Edits to a minibinder against a bacterial SecDF P1 head subdomain protein

The binder covers a surface where helices, strands and loops of the target meet, mixing charged side chains with nonpolar ones. The target is a bacterial SecDF P1 head subdomain domain-containing protein, and the binder has 63 residues. Every structure and effect below is computed, and none has been confirmed by experiment.

Target sequence: MRIWPGQFNLYFAPALALALLCGCQTDKNKSAVAALRVHIEVTVPTATSQTVSILRSTPMLATILTEAILTEADIAGARIINAPGGFALQIQFNENAAWILEQYSAANPGKHFAIFGQWGEKLKDGRWLSAPLITRRIADGVLTFTPDASRDEMDNLVLGLNNVAQKIRKGQLKTFR

Starting binder: QERYEFSPDTMSPSALALLLYELFEERRRRNDGGSEDLSAEELEEIEELVQQYRKDGKVVIEV

Predicted structure:
């Protein structure tokens, strides 16, 4: 009987190549990152504001503070949910960021948030995803919106946001506001 | 050796930090054969680059 223990690896070379391909795919999923930032609309342009175009098919102009009020460093988790006509993103912020979201939503009824996302290898893909109208105070730290993006793009964004959130919880990543 | 330039129009300091982390890990995999953790010196370098970016509004990276 011929025994091919793992140490000989001649018949394990194709299996190792397949495992390396699967492991390479798994490592890319674990190493995938994404960014998200939330801006607040302002009524009067200033030196600290900029005007952006949001929604590719039916563009709206929004004048927003250049500094984001929330970023991916503030996110505890993200997921895709079913919504009428397709899907939506649901972003759960951490406790400190939930208070920030509450303050801005309470102070800015009738204005829009503006949400920019980045995903893909080396954050090469990115766009303004949404400009949700602020209709009420948000007290639960949850921001839900329909993104200007495909399901596949948002699968990548959500994967990257959750990876970043996990790395921060484990102390494996430092981020800056 | 790749060269990167960033500006605040598309890249927040927090997003830059994420990208630097990814680039430095890739550099380690190419040079060192897959050490998973960045060294304390590399983490300091990332922090310095992010602070330079906050101050100057741009940064150039070679990896």
């Amino acid at each position: 009987m011929r025994i091919w223990p793992g140490q000989f690896n001649l018949y394990f070379a194709p299996a190792l190549a397949l495992a390396l391909l699967c492991g390479c795919q798994t490592d890319k999923n674990k190493s995938a990152v994404a960014a998200l930032r939330v801006h607040i609309e302002v009524t009067v342009p200033t030196a600290t504001s900029q005007t952006v175009s949001i929604l590719r098919s039916t563009p709206m102009l929004a004048t927003i503070l250049t500094e984001a009020i929330l970023t991916e460093a503030d996110i505890a988790g993200a997921r895709i949910i079913n919504a009428p006509g397709g899907f939506a993103l649901q972003i759960q912020f951490n406790e400190n960021a939930a208070w920030i979201l509450e303050q801005y939503s309470a102070a800015n009824p009738g204005k829009h948030f503006a949400i920019f996302g980045q995903w893909g290898e080396k954050l090469k893909d990115g766009r303004w995803l949404s400009a949700p109208l602020i209709t009420r105070r948000i007290a639960d730290g949850v921001l839900t919106f329909t993104p200007d993006a495909s399901r596949d793009e948002m699968d990548n964004l959500v994967l990257g946001l959750n990876n970043v959130a996990q790395k921060i919880r484990k102390g494996q990543l430092k981020t800056f506001r | 050796q790749e060269r990167y330039e960033f500006s605040p129009d598309t890249m927040s300091p927090s997003a830059l930090a994420l990208l630097l982390y990814e680039l430095f890990e890739e550099r380690r995999r190419r040079n060192d054969g897959g050490s998973e953790d960045l060294s304390a010196e590399e983490l300091e370098e990332i922090e310095e680059l992010v602070q330079q970016y906050r101050k100057d509004g741009k940064v150039v990276i070679e990896v």

Target residues are marked as such, and all others belong to the binder. At the start, the binder's first helix supplies most contacts. Ser14 and Leu18 meet target Glu72, while Leu19, Glu22, Leu23 and Glu26 join the strand residue Tyr4 around target Lys122. Ala17 meets target Phe176, as do Glu47 and Val50 of the second helix. Each step is compared with the baseline, the best design so far, and its edits are kept only where stated.

Step 1 puts valine in place of Ala15, leucine in place of Ala17, arginine in place of Leu23 and methionine in place of Val50, and the predicted call on binding is strongly unfavorable. The binder can no longer be placed reliably. Larger side chains may crowd target Glu72 and Phe176, and arginine brings positive charge toward target Lys122, but these effects cannot be separated.

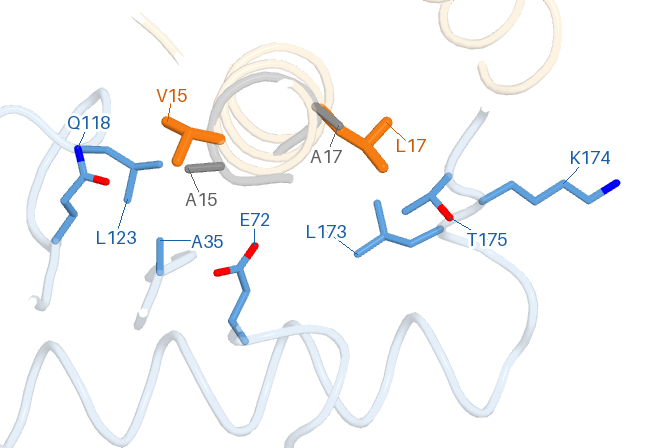
Valine in place of Ala15 and leucine in place of Ala17 near target Glu72 and Leu173, with old side chains gray, new ones orange and target residues blue. Only one of the repeated predictions is pictured each time, with dashes for its possible hydrogen bonds; only those that persist from model to model count as bonds in the text.

Under step 2, isoleucine in place of Glu26, the interface is predicted to become weaker. Glutamate forms a salt bridge with target Lys122, despite lying near target Glu121. Isoleucine finds no lasting partner, the binder shifts, and Glu22 also loses that lysine. The attraction apparently outweighs the nearby repulsion.

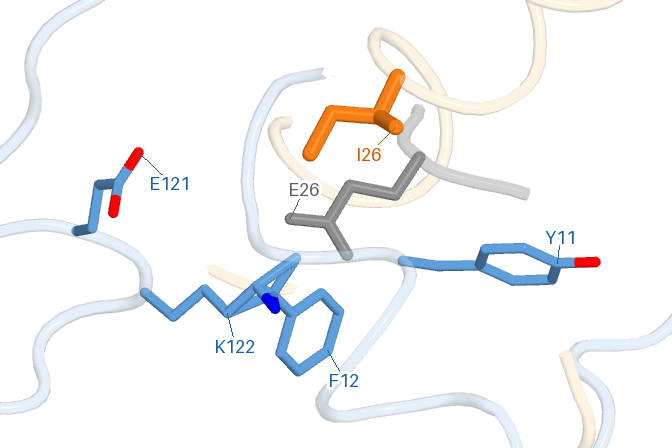
Isoleucine in place of Glu26, with target Glu121 and Lys122.

With aspartate in place of Ser14 in step 3, the modelled binder may well bind less avidly. Its position on the target becomes uncertain. Serine hydrogen-bonds to target Glu72, whereas aspartate would probably set one negative charge against another.

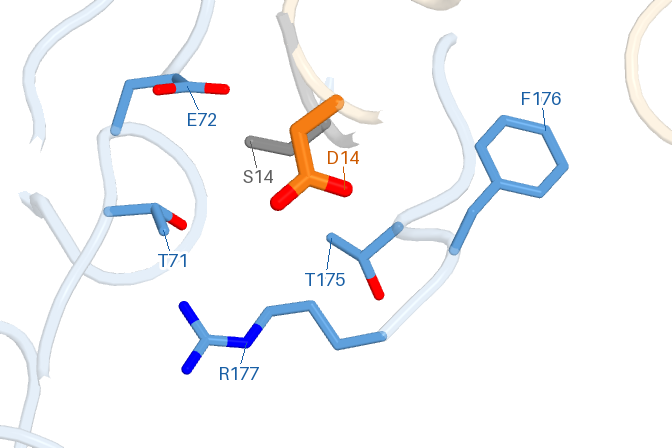
Aspartate in place of Ser14, with target Thr71 and Glu72.

Step 4, isoleucine in place of Ser14, gives a much worse predicted binder. Again no dependable arrangement emerges. Neither replacement can donate serine's side-chain hydrogen bond and both are larger, suggesting that this spot suits a small hydroxyl.

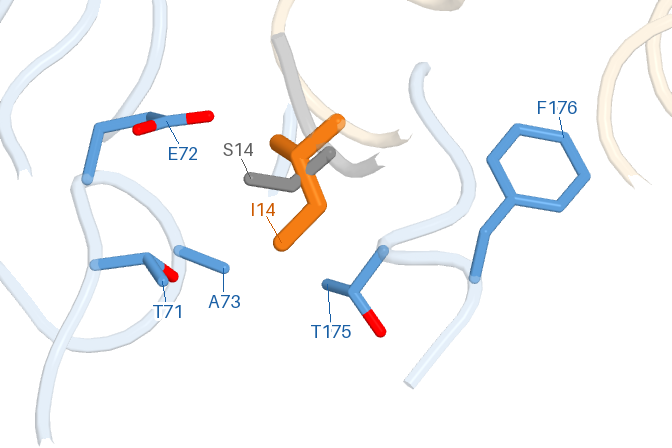
Isoleucine in place of Ser14, with target Thr71, Glu72 and Ala73.

For step 5, with phenylalanine in place of Glu2, asparagine in place of Ser12, threonine in place of Glu47 and arginine in place of Gln51, the model indicates impaired binding. Asn12 settles against target Arg37, and Thr47 hydrogen-bonds to target Lys174 while retaining target Phe176. Phe2 and Arg51 have no stable partners. These contacts do not explain the decline.

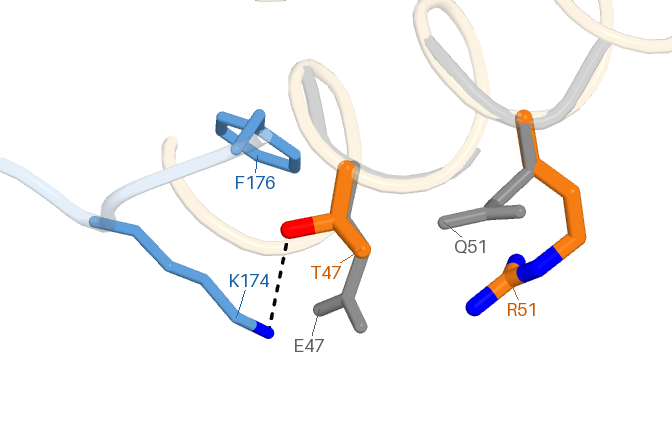
Threonine in place of Glu47 and arginine in place of Gln51, with target Lys174 and Phe176.

Under step 6, tyrosine in place of Leu18 and arginine in place of both Glu26 and Glu47, predicted binding is far worse. The docking is too uncertain to assign contacts. Tyrosine may overfill the space by target Glu72 and Val164, and Arg26 would reverse the charge facing target Lys122.

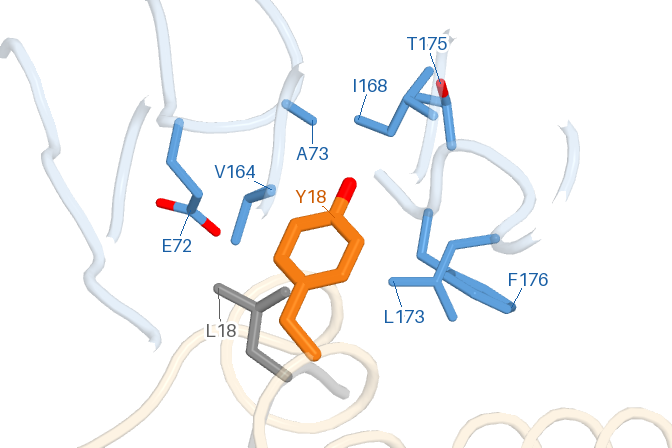
Tyrosine in place of Leu18, with target Glu72, Val164 and Leu173.

Step 7 evaluates valine in place of Leu18, and the predicted call is favorable. Valine keeps target Glu72 and Val164 and adds target Val33. Ser14 gains a hydrogen bond to target Thr71, the Ala15 backbone gains one to target Glu72, and Tyr21 reaches target Lys167. The shorter side chain plausibly lets the helix sit closer. This design becomes the baseline.

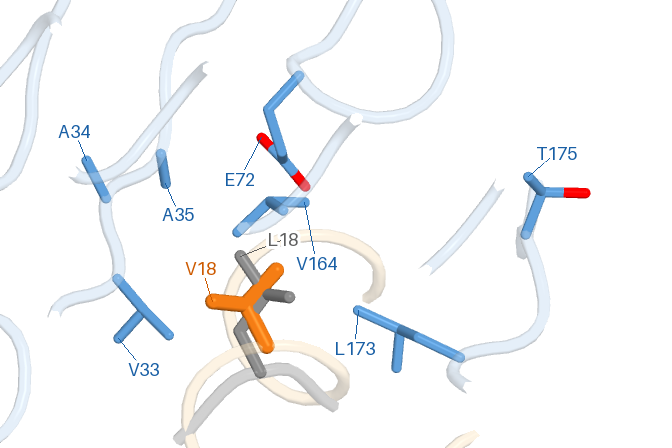
Valine in place of Leu18, with target Val33, Glu72 and Val164.

Step 8 puts glutamate in place of Thr10, leucine in place of Pro13, aspartate in place of Glu25 and alanine in place of Asp37, and the interface is expected to become stronger. The first three positions have little target contact before or after. Ala37, in a loop, still rests against target Gln172 but lacks aspartate's hydrogen bond, and Tyr21 loses that same partner. The contacts leave the gain unexplained, and all four edits enter the baseline.

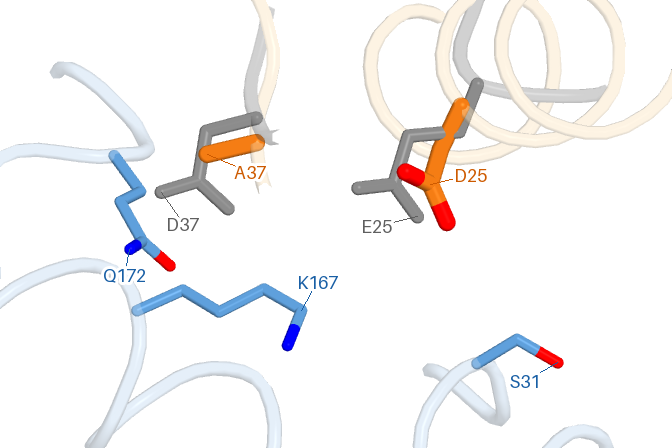
Alanine in place of Asp37 and aspartate in place of Glu25, with target Ser31, Lys167 and Gln172.

With threonine in place of Glu22 in step 9, the modelled binder may well bind much as before. Glutamate lies against target Val33 and Lys122 and hydrogen-bonds to the lysine's backbone, while threonine only grazes the valine. Those contacts therefore seem dispensable, though the baseline keeps Glu22.

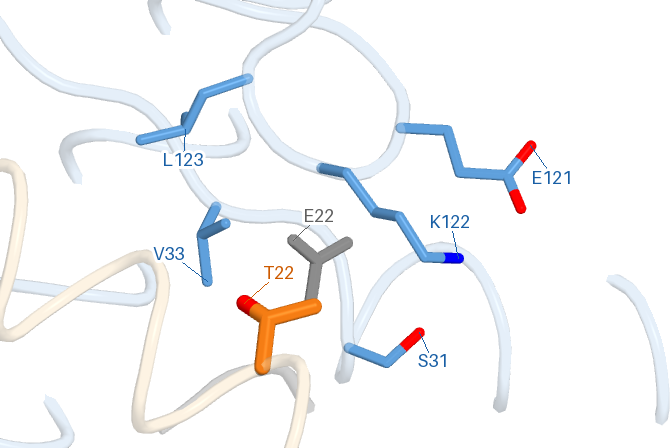
Threonine in place of Glu22, with target Val33 and Lys122.

Step 10, leucine in place of Tyr21, tryptophan in place of Glu22 and glutamine in place of Leu43, gives a worse predicted binder. Position 21 exchanges target Lys167 for target Val33, Trp22 adds target Glu121 but loses the backbone hydrogen bond, and position 43 retains target Gln172. Leu23 and Glu26 both lose target Lys122, and a new salt bridge to it from Glu2 apparently fails to compensate.

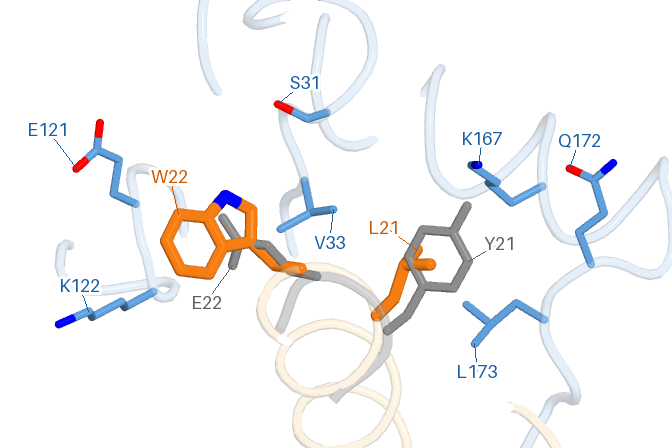
Tryptophan in place of Glu22 and leucine in place of Tyr21, with target Val33, Lys122 and Lys167.

For step 11, with arginine in place of Ala15 and Leu23, lysine in place of Leu19 and serine in place of Arg54, the model indicates severely impaired binding. No trustworthy placement remains. Positive charges at positions 19 and 23 could repel target Lys122, Arg15 may crowd target Glu72, and serine is probably too short for the hydrogen bond that Arg54 makes to the backbone of target Arg177.

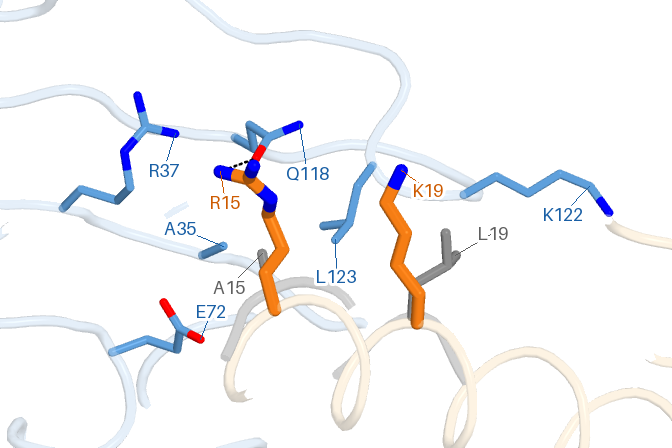
Arginine in place of Ala15 and lysine in place of Leu19, with target Glu72 and Lys122.

Under step 12, asparagine in place of Tyr4, arginine in place of Leu13, tryptophan in place of Tyr21 and alanine in place of Val50, predicted binding is far worse. Arg13 gains a salt bridge to target Glu67, and Trp21 a hydrogen bond to the backbone of target Gln172. However, Asn4 leaves target Lys122, and Ala50 offers target Phe176 less nonpolar surface. These losses may dominate, although neither is tested alone.

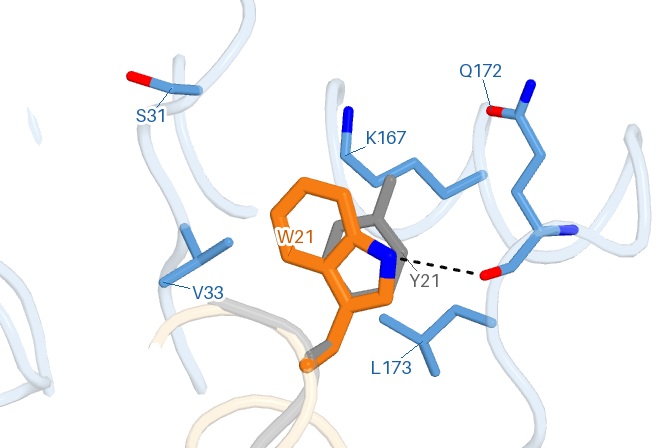
Tryptophan in place of Tyr21, with target Val33, Lys167, Gln172 and Leu173.

Step 13 evaluates aspartate in place of Glu10, and the predicted call is neutral. Neither acid engages the target consistently from this loop, so the length of the side chain probably matters little.

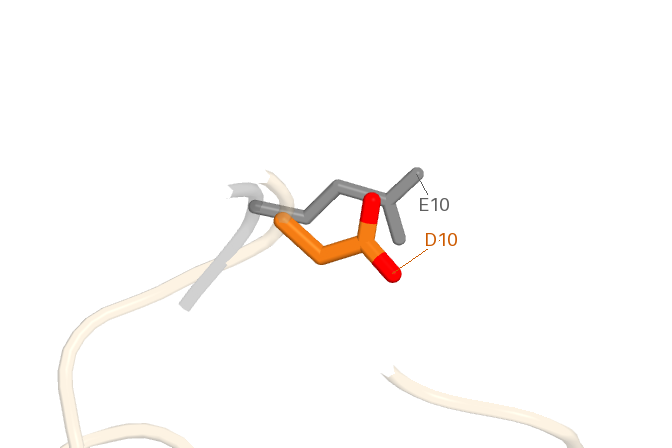
Aspartate in place of Glu10, with no target residue near enough to be drawn.

Step 14 puts leucine in place of Glu22, glycine in place of Ala37, methionine in place of Leu43 and asparagine in place of Glu47, and the interface is expected to become weaker. Leu22 lacks the hydrogen bond to the backbone of target Lys122, and Gly37 loses target Gln172, which Met43 retains. The salt bridge that Glu47 makes to target Lys174 in this baseline becomes a neutral hydrogen bond. Given step 9, the losses at positions 37 and 47 are the likelier causes.

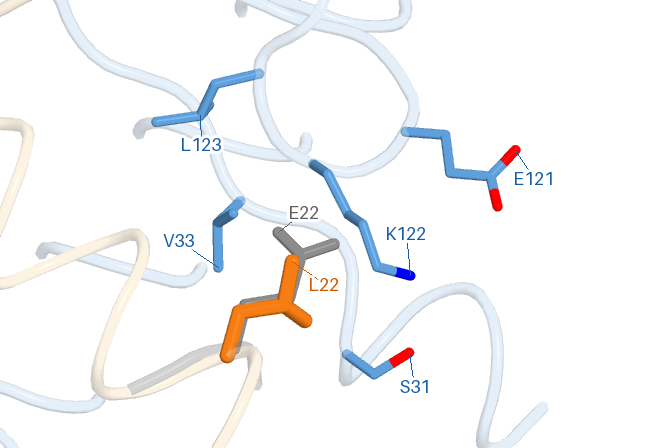
Leucine in place of Glu22, with target Val33 and Lys122.

With methionine in place of Gln51 in step 15, the modelled binder may well bind about as avidly as the baseline. Methionine leans on target Phe176, which glutamine only brushes, but extra nonpolar contact here seems to add little.

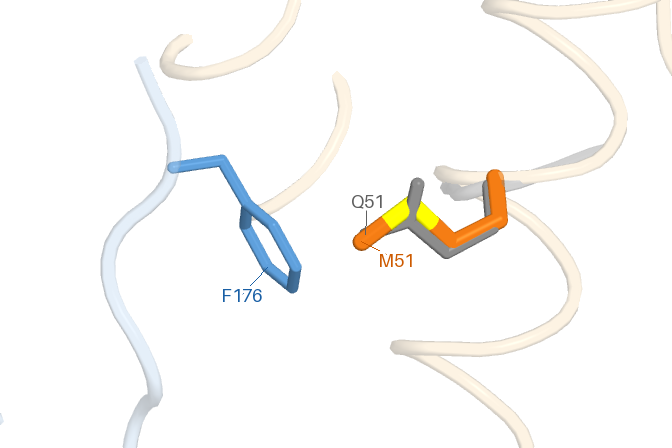
Methionine in place of Gln51, with target Phe176.

Step 16, phenylalanine in place of Tyr21, gives essentially no change in predicted binding. The ring keeps target Lys167 and Leu173 and adds target Val33, so the tyrosine hydroxyl appears unnecessary.

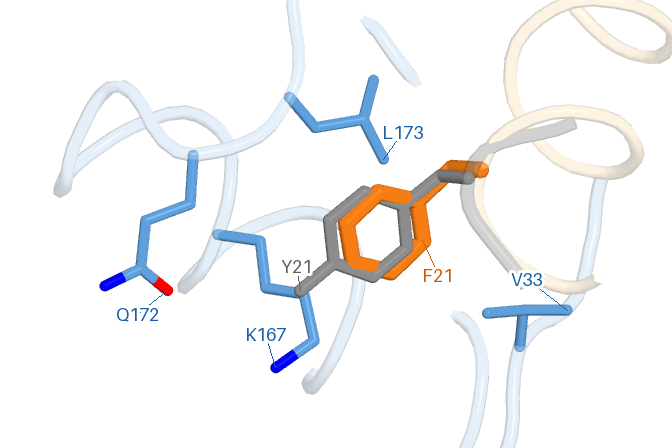
Phenylalanine in place of Tyr21, with target Val33, Lys167 and Leu173.

For step 17, with methionine in place of Glu2, glutamine in place of Met11 and Glu47, and phenylalanine in place of Glu22, the model indicates greatly impaired binding. Positions 2 and 11 remain peripheral. Phe22 leaves target Lys122 for target Ser31 and Val164, and contacts target Val33, which Val18 loses. Gln47 gives up the salt bridge to target Lys174. Either the intruding ring or the missing charge could contribute.

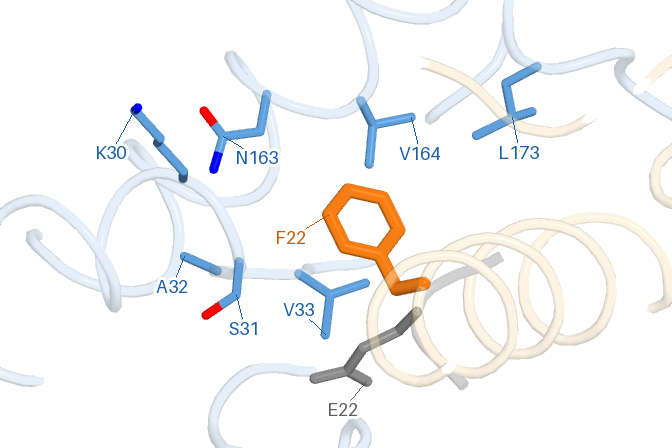
Phenylalanine in place of Glu22, with target Ser31, Val33 and Val164.

Under step 18, tyrosine in place of Ala17, leucine in place of Val18, isoleucine in place of Leu19 and methionine in place of Leu43, predicted binding is far worse. Tyr17 adds target Leu173 and Lys174, Leu18 adds target Ala35, Ile19 adds target Leu123, and position 43 moves from target Gln172 to target Leu173. Yet the hydrogen bonds that Ser14 and Ala15 gained in step 7 disappear, suggesting that added bulk props the helix away from the surface.

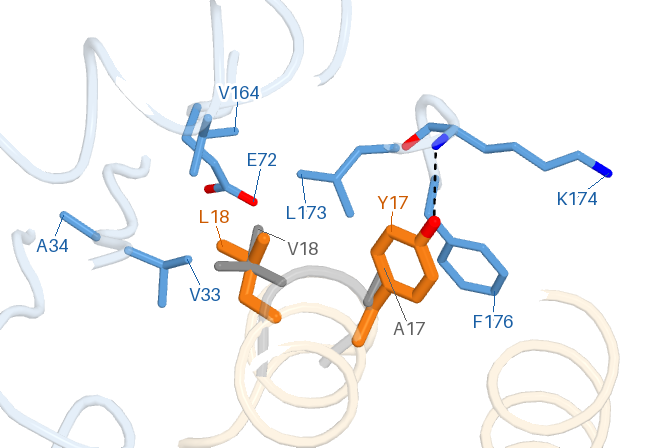
Leucine in place of Val18 and tyrosine in place of Ala17, with target Val33, Glu72, Val164 and Phe176.

Step 19 puts serine in place of Pro8, leucine in place of Met11 and lysine in place of Arg29, and the predicted call is favorable. The two loop positions still have little or no target contact. Arginine only skims target Ser31, whereas Lys29 forms a salt bridge with target Asp27, and Ser14 loses its hydrogen bond to target Thr71. The salt bridge is a plausible but unisolated source of the gain, and all three edits are kept.

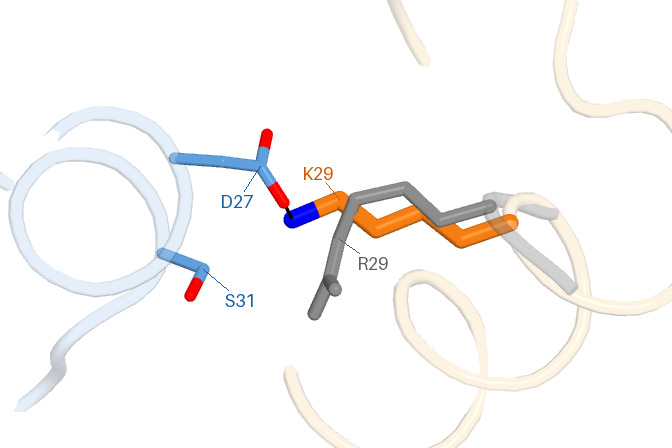
Lysine in place of Arg29, with target Asp27 and Ser31.

The best design combines the edits of steps 7, 8 and 19. Its interface is modelled with confidence, and its predicted binding is far better than that of the starting binder.

Final binder: QERYEFSSDELSLSALAVLLYELFDERRKRNDGGSEALSAEELEEIEELVQQYRKDGKVVIEV

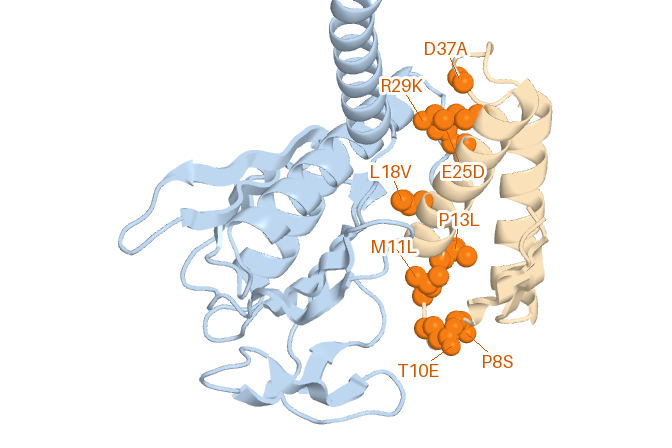
The final complex, with the target pale blue, the binder pale orange and side chains that differ from the start as orange spheres.

The predictions favor a closely seated first helix, with serine at position 14 against target Glu72 and a compact valine at position 18 against target Val33 and Val164. Around target Lys122 they favor glutamate at position 26, and at position 21 either tyrosine or phenylalanine serves against target Lys167 and Leu173. Evidence from combined edits more tentatively supports alanine at positions 15 and 17, uncharged Tyr4, Leu19 and Leu23 beside target Lys122, and Val50 on target Phe176. It likewise supports Lys29 facing target Asp27, Glu47 facing target Lys174, and Arg54 reaching the backbone of target Arg177. Positions 10, 22 and 51 tolerate the single edits tried. The changes to avoid are an acid or a bulky nonpolar group at position 14 and loss of the acid at position 26, and probably also positive charge near target Lys122 and extra bulk at positions 15, 17, 18 and 22, even where it adds contacts.